The surface this binder covers on GDP-mannose 4,6-dehydratase, an enzyme from Gammaproteobacteria, is made of several helices and their adjoining loops. The binder, a 69-residue minibinder, meets it mainly with its third and fourth helices and the loop between them.

Target sequence: LLPFVAQVAVGRREKLGVFGNDYPTLDGTGVRDYIHVVDLADGHLAALNKVGQQAGLHIFNLGTGQGNSVLEMVAAFEKAADRPIAYEIKPRRAGDIAECWADPSYAAEVLGWKATRSLETMVADTWRWQSNNPNGYE

Starting binder: RRTFMEEVDEVLRTRSRSVLERMLDKFGVPDVVKDTFRDLFRAFLPQIDPDAGREAFRTIARHEGLEHQ

A model of the two together, with the target as the first chain:
């Protein structure tokens, strides 16, 4: 998601496609748990250290425990980049679900692990890279 | 004679599932650790900070003794 939002922000993409706005969510757009990749790696490391390589990876839900919609992600990016992000609503894609996020309670209890990097941090990191690499994405 | 971390850099640059899987096979990564790298790859795709992606992969590679192979 954020790569396409960032492309709109620097003019490499005219507008973002938002696939569905009639889901039973707060704003009608899809909801996902967007965990920062560094936090996820720390969670996997904790699982590997605590319970060994095999059992730990199959038991723990490694996520933030909160969901954010597509339009919430867009709004967060607009704030970080200080610019509007054009988008258009498109039909739902086959196989997309309204929402999907983790319950990381067991990981927190057993591993002492918690995702600590905010959505704002993830978005700021994305904008920093894209603004420094206006044509070098992908 | 690419190192493991040089292959990681290629994975992050290309964002290619096939490049990831080739790397995991080439270095004989255990199946449970392959799943960890696949999970990191999936989390990285909606983000575009390659420094964060590289650090995430390095954290696991270091634990598994792959970082300098």
């Amino acid at each position: 998601l954020l790569p396409f939002v960032a492309q709109v922000a620097v003019g490499r993409r005219e507008k973002l496609g938002v696939f569905g706005n009639d889901y039973p969510t707060l704003d009608g757009t899809g909801v996902r748990d967007y965990i920062h990749v560094v936090d996820l790696a720390d969670g996997h490391l904790a699982a590997l250290n605590k319970v060994g390589q095999q059992a730990g990876l199959h038991i723990f839900n490694l996520g933030t425990g909160q969901g954010n919609s597509v339009l919430e992600m867009v709004a967060a990016f607009e704030k970080a980049a200080d610019r509007p992000i054009a988008y258009e609503i498109k039909p739902r894609r086959a196989g997309d679900i309204a929402e999907c996020w983790a319950d990381p309670s067991y990981a927190a209890e057993v591993l002492g692990w918690k995702a600590t990097r905010s959505l704002e941090t993830m978005v700021a990191d994305t904008w920093r890279w894209q603004s420094n690499n206006p044509n070098g994405y992908e | 004679r690419r190192t493991f971390m040089e292959e990681v850099d290629e994975v992050l640059r290309t964002r290619s599932r096939s490049v990831l899987e080739r790397m995991l096979d080439k270095f004989g990564v255990p199946d449970v650790v392959k799943d960890t790298f696949r999970d990191l790859f999936r989390a990285f795709l909606p983000q575009i900070d390659p420094d964060a992606g590289r650090e995430a992969f390095r954290t696991i590679a270091r634990h598994e003794g792959l970082e300098h192979q």

All structures and binding effects here are computed, not measured. Each candidate makes its replacements in the running best, initially the starting binder, and is compared with it. Residues belong to the binder unless marked as the target's.

Q: Are T36Y and P50V predicted to be harmful or helpful?

A: Harmful, apparently, so neither is kept. In helix 3, Tyr36 gives up threonine's hydrogen bond to target His44 and spreads across target His44, Leu48 and Leu57, while Val32 loses that last leucine. In helix 4, Val50 keeps proline's contact with target Trp129 and adds target Tyr137. Wider contact brings no benefit here, though either replacement could be responsible.

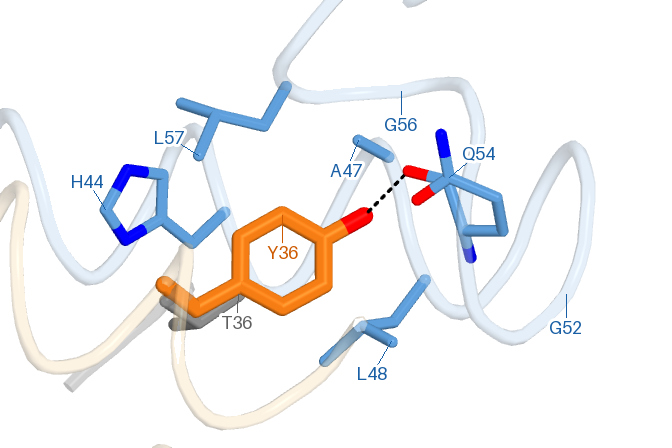
T36Y is shown near target His44, Leu48 and Leu57, with the old side chain gray, the new one orange and target residues blue. Throughout, dashed lines are the polar contacts of just the one model drawn; the description keeps to bonds found in a majority of the models.

Q: Do P46A and I60K hurt predicted binding?

A: Yes, severely, and both are dropped. The candidate cannot be placed reliably on the target, so its contacts are unknown. Pro46, in helix 3, makes a backbone hydrogen bond with target Leu2, and Ile60, in helix 4, rests against target His44 and Leu45. Putting a charge into that largely nonpolar contact is a plausible cause.

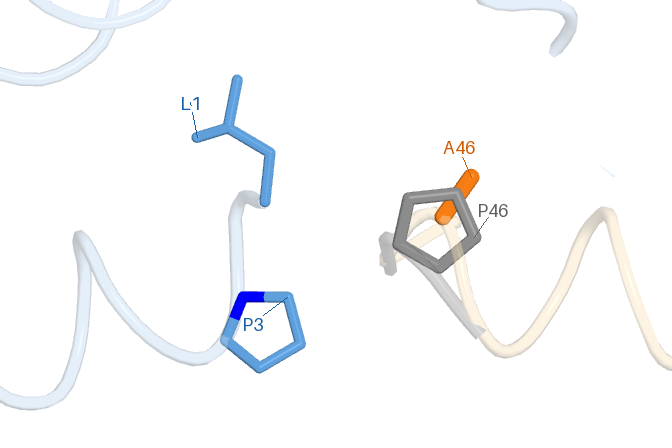
P46A is shown near target Leu1 and Pro3, with the candidate laid onto the earlier design's pose.

Q: Do T36I and I48Q leave predicted binding better or worse than the running best?

A: Better, and this becomes the running best. Ile36 trades the hydrogen bond to target His44 for packing against that ring and target Leu48, which suits a compact hydrophobic side chain. In the loop, Gln48 retains isoleucine's contacts with target Pro3, Thr126 and Trp129 and adds a backbone hydrogen bond to that threonine. The credit cannot be divided.

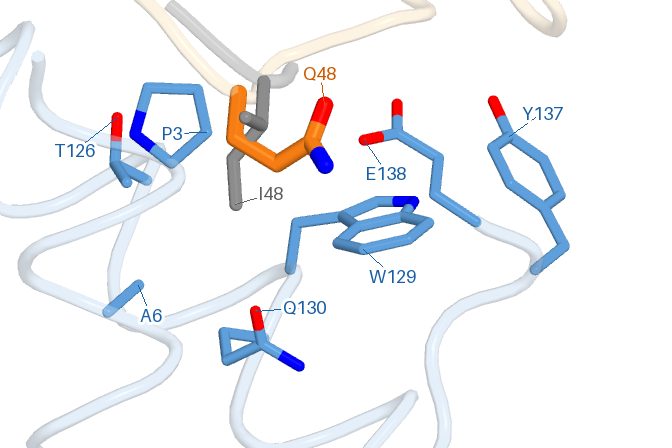
I48Q is shown with target Pro3, Thr126 and Trp129.

Q: Do K26R and A52S raise, lower or preserve predicted binding?

A: They preserve it, and the running best stands. Position 26, in helix 2, has no lasting target contact as lysine or arginine. Ser52, in helix 4, grazes target His36, Val37 and Val38 as alanine does, and also brushes target Asp125.

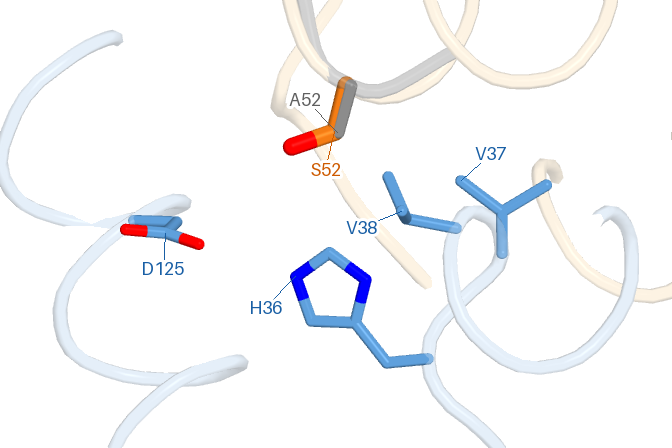
A52S is shown with target His36, Val37, Val38 and Asp125.

Q: How do L40A and I60Y look for predicted binding?

A: Very poor, and both are discarded. Leu40, in helix 3, fills a hydrophobic patch of target Val37, Leu40 and Ala41, which alanine scarcely reaches. Tyr60 gains a hydrogen bond to target His44 and contact with target Ala41, but loses isoleucine's hold on target Leu45. The likely cost is lost nonpolar packing at either site or both.

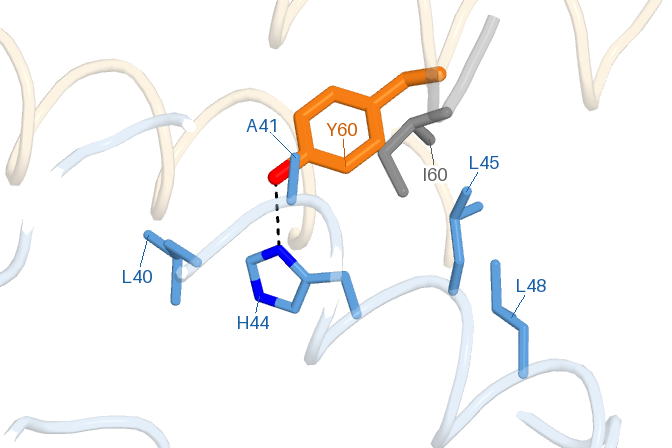
I60Y is shown with target Ala41, His44 and Leu45.

Q: Are R42Q and Q47E harmful or helpful in the prediction?

A: Harmful, apparently, so neither stays. In helix 3, Arg42 only brushes target Leu40, and glutamine makes no steady contact. Gln47 hydrogen-bonds to the backbone of target Ile35. Glu47 bonds instead to the backbone of target Val37 and, through its own backbone, to target Thr126. Both lie against target Val37 and Met122, a setting that may suit a neutral amide better than a charge.

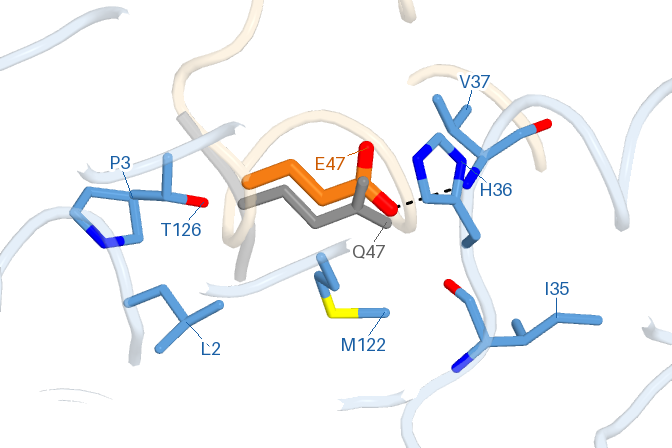
Q47E is shown with target Ile35, Val37, Met122 and Thr126.

Q: Is binding expected to suffer with V32D and Q48G?

A: No, they are essentially neutral, and the running best is unchanged. In helix 3, Asp32 gives up valine's packing against target Gln53 and Leu57. Gly48 loses glutamine's contacts but makes a backbone hydrogen bond to target Tyr137. New hydrogen bonds from Pro46 and Gln47 to the backbone of target Leu1 and Val37, respectively, may compensate.

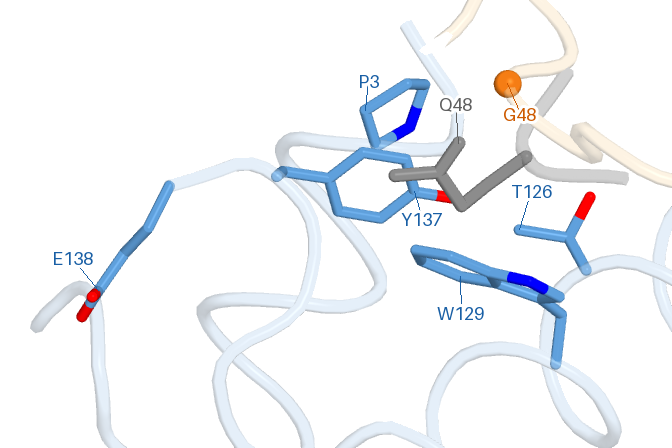
Q48G is shown with target Pro3, Thr126, Trp129 and Tyr137.

Q: With P30A and A43L, is modelled binding better or worse than the running best?

A: Worse, so both are set aside. Loop position 30 only grazes target Gln53 as proline or alanine. In helix 3, Leu43 turns alanine's faint contacts with target Ile35, Val37 and Leu40 into full packing, but the binder's Leu40 loses target Val37. The larger side chain may crowd its neighbor, or removing proline may loosen the loop.

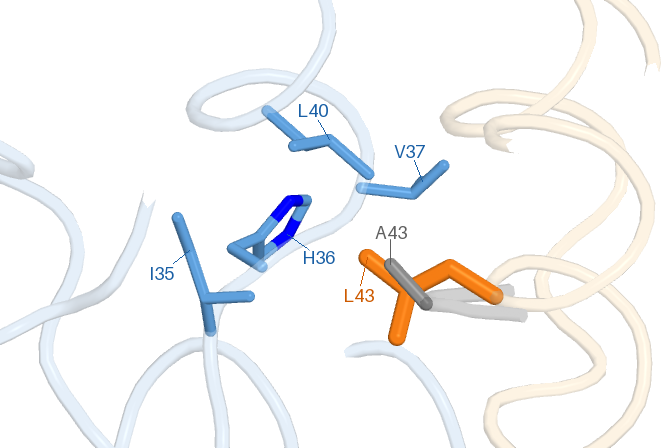
A43L is shown with target Ile35, Val37 and Leu40.

Q: Do V32Y and D39L raise, lower or preserve computed binding?

A: They lower it sharply and are dropped. No dependable bound arrangement emerges. Asp39, in helix 3, lies against target Leu40 and His44 and hydrogen-bonds to the histidine, which a leucine side chain cannot do. Tyrosine might also be too bulky for valine's place beside target Gln53 and Leu57.

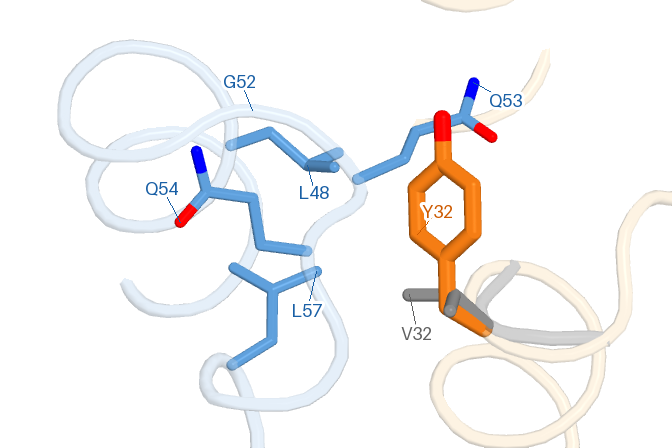
V32Y is shown near target Gln53 and Leu57, with the candidate laid onto the earlier design's pose.

Q: How does predicted binding look with P46A and A52S?

A: Promising: it improves, giving a new running best. Ala46 only skims target Leu1, Leu2 and Pro3, losing proline's backbone hydrogen bond and its contact with target Tyr34. Ser52 remains peripheral. Elsewhere, Arg15, Pro30 and Gln47 gain contact with target Tyr137, Gln53 and His36, respectively, while Gln48 loses target Thr126 and Trp129. These shifts do not clearly explain the gain, but the result suggests that I60K drove the earlier loss involving P46A.

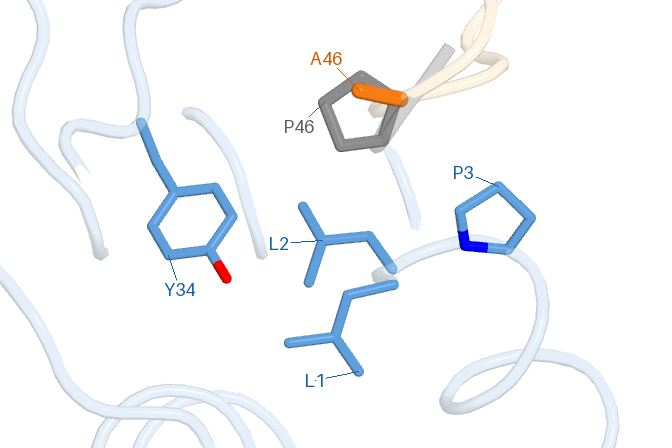
P46A is shown with target Leu1, Leu2, Pro3 and Tyr34.

Q: Are R15P and D51Q computed to be harmful or helpful?

A: Neither, apparently, and they are not kept. Loop residue Pro15 loses arginine's contact with target Tyr137, and Gln51, in helix 4, gives up aspartate's salt bridge with target Arg128. Both interactions seem dispensable, perhaps because water competes well for exposed charged groups.

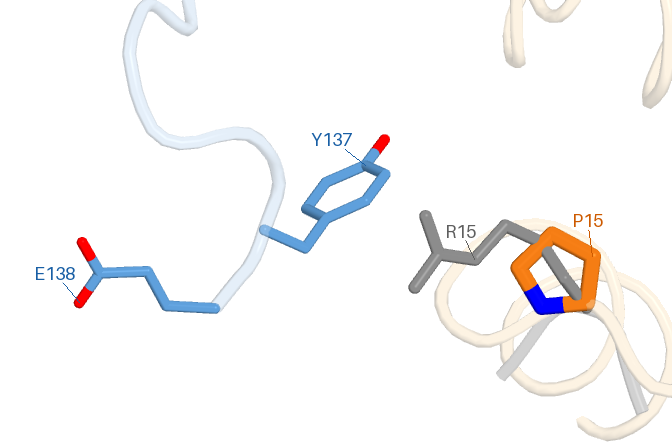
R15P is shown near target Tyr137 and Glu138.

Q: Would R15Y and E55Q hurt modelled binding?

A: No, it is about level, and the running best stays. Tyr15 merely brushes target Trp129 and Tyr137, where arginine rests against the tyrosine. Gln55, in helix 4, lies against target Val38 just as glutamate does, so that contact seems not to need a charge.

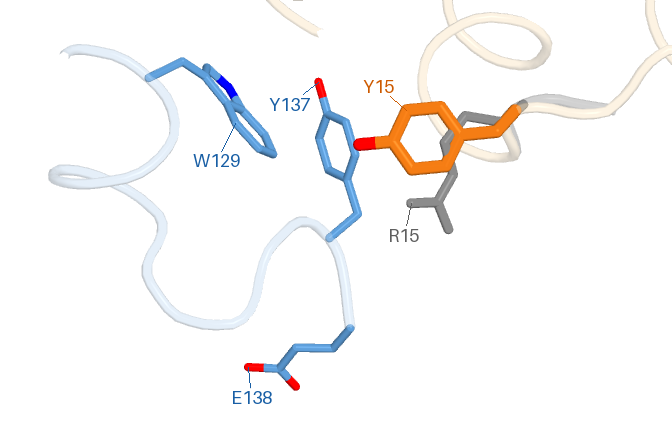
R15Y is shown with target Trp129 and Tyr137.

Q: Are L45V and E64K predicted to leave binding better or worse than the running best?

A: Neither; it looks about equal, and they are not adopted. Position 45, in helix 3, only grazes target Pro3 either way. In helix 4, Lys64 exchanges glutamate's hydrogen bond to target Gln53 for packing against that residue and target Leu48. This edge appears to tolerate either charge.

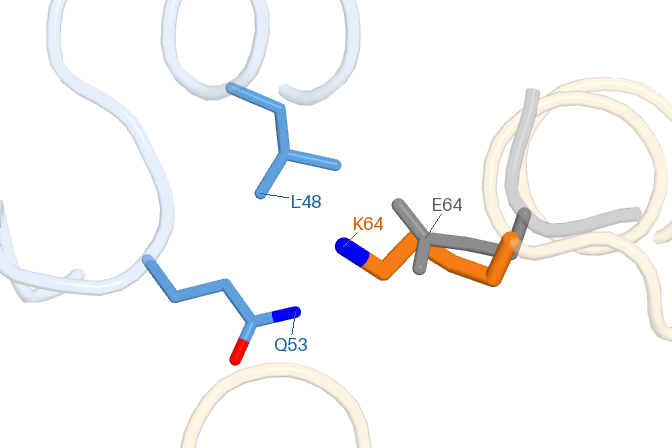
E64K is shown with target Leu48 and Gln53.

Q: Are R13Y and A56V expected to raise, lower or preserve binding?

A: They lower it, so both go. In helix 1, Tyr13 loses arginine's faint contact with target Tyr137. In helix 4, Ala56 sits against target Val37, whereas Val56 meets target His44 and Leu48 instead. Asp49, Glu55 and Thr59 also lose contacts, suggesting that the branched side chain does not fit alanine's space and shifts the helix.

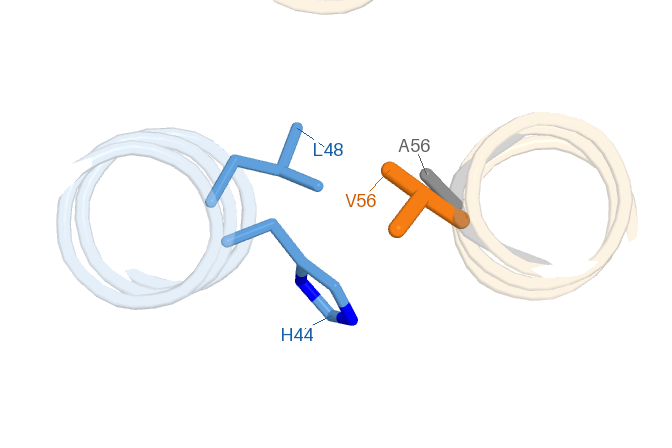
A56V is shown near target His44 and Leu48, with the old binder laid onto the new pose.

Q: How do P30L and G53H look for computed binding?

A: Poor; it deteriorates, and neither is retained. Leu30 loses proline's contact with target Gln53. In helix 4, His53 presses against target Val37, which glycine only grazes, while Gln47 loses both its hydrogen bond to that valine's backbone and its contact with target His36. Crowding is plausible, but this is also another setback involving the removal of Pro30.

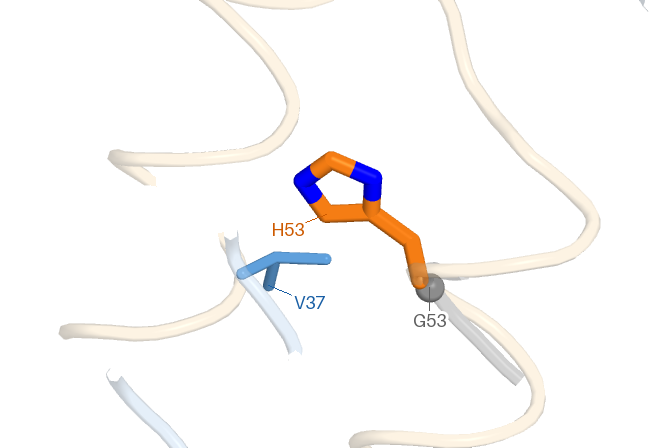
G53H is shown with target Val37.

Q: Does the prediction make R13N and V32I harmful or helpful?

A: Neither, apparently, so the running best holds. Asn13 brushes target Tyr137 much as arginine does. Ile32 keeps valine's contact with target Gln53 and swaps target Leu57 for target Gln54. Having also accepted aspartate, this position seems fairly permissive.

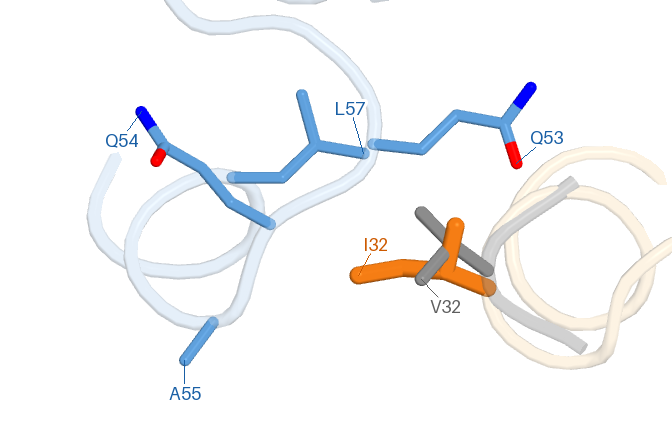
V32I is shown with target Gln53, Gln54 and Leu57.

Q: Are Q48G and H63R predicted to hurt binding?

A: No, they help, and this becomes the running best. In helix 4, Arg63 keeps histidine's packing against target Leu45 and Leu48 and its hydrogen bond to target Asn49, and adds a bond to the backbone of target Leu48. Arginine suits such a site, with a nonpolar stem and a tip that donates hydrogen bonds. Gly48 gives up packing against target Pro3, while Ala46 gains a backbone hydrogen bond with target Leu2. Either replacement could contribute.

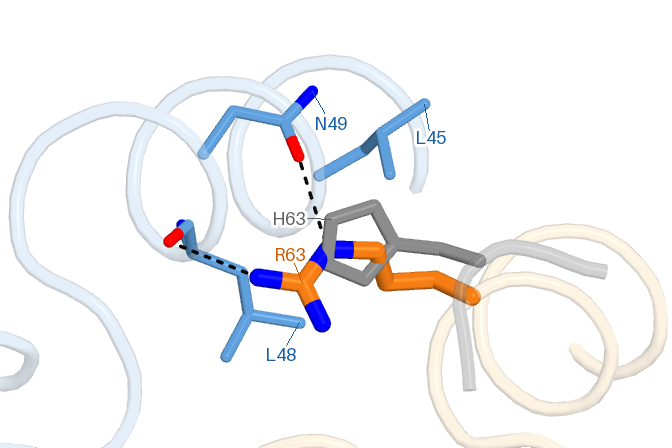
H63R is shown with target Leu45, Leu48 and Asn49.

Q: Do R13I and L40W make modelled binding better or worse than the running best?

A: Far worse, and both are discarded. Ile13 weakens arginine's contact with target Tyr137. Trp40 retains leucine's contacts with target Val37, Leu40 and Ala41 and adds a hydrogen bond to the valine's backbone, yet Ala43 loses that valine, and Pro30 and Val33 lose target Gln53. Since position 13 tolerates asparagine, the likelier cause is an oversized ring displacing helix 3.

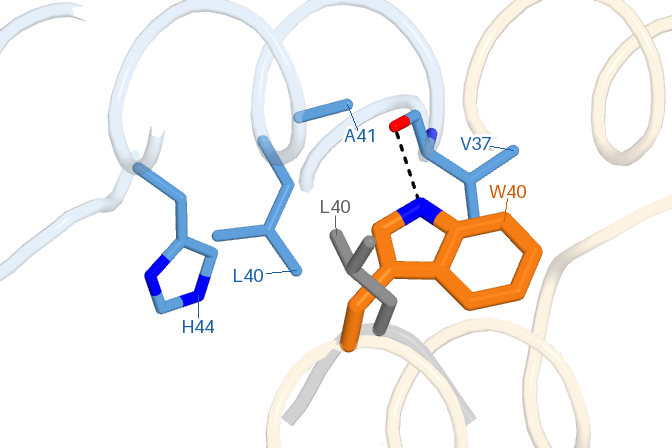
L40W is shown with target Val37, Leu40, Ala41 and His44.

The overall best carries T36I, P46A, I48G, A52S and H63R. It is predicted to bind far better than the starting binder, with a confidently modelled interface.

Final binder: RRTFMEEVDEVLRTRSRSVLERMLDKFGVPDVVKDIFRDLFRAFLAQGDPDSGREAFRTIARREGLEHQ

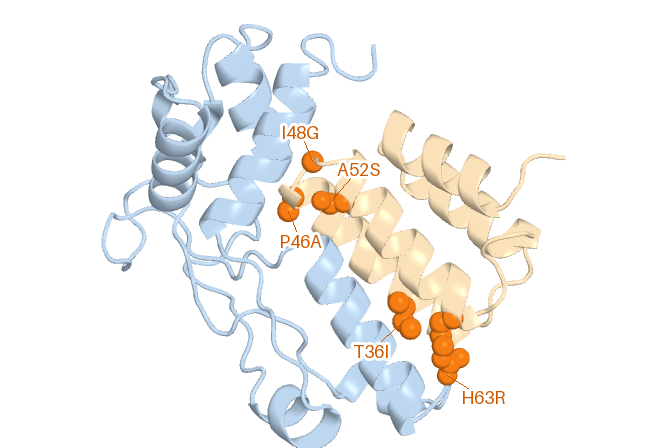
The whole final complex is shown with the target pale blue, the binder pale orange and the side chains that differ from the start as orange spheres.

Because the replacements come in pairs, preferences at single positions are inferences. The predictions favor medium-sized aliphatic side chains along the target helix running from Val37 to Leu48: Leu40 against target Val37, Leu40 and Ala41, Ile60 against target His44 and Leu45, and Ile36 against target His44 and Leu48. Around target Val37 they favor small residues, namely Ala43, Gly53 and Ala56.

The favored polar anchors are Asp39 bonding to target His44, a neutral Gln47 at target His36 and the Val37 backbone, and Arg63 reaching target Asn49 and the Leu48 backbone. Ala46 bonds backbone to backbone with target Leu1 and Leu2, and position 48 can be as small as glycine. Pro30 and Pro50 are worth keeping, as is Asp49, whose salt bridge with target Arg128 is never tested directly. Positions 15, 26, 45, 51, 55 and 64 look tolerant.

The predictions argue against aromatic bulk at 36, 40 or 60, shrinking Leu40, placing a charge at 47 or 60, and enlarging the small residues around target Val37. On this surface, an added contact often comes with weaker predicted binding when neighboring residues lose theirs.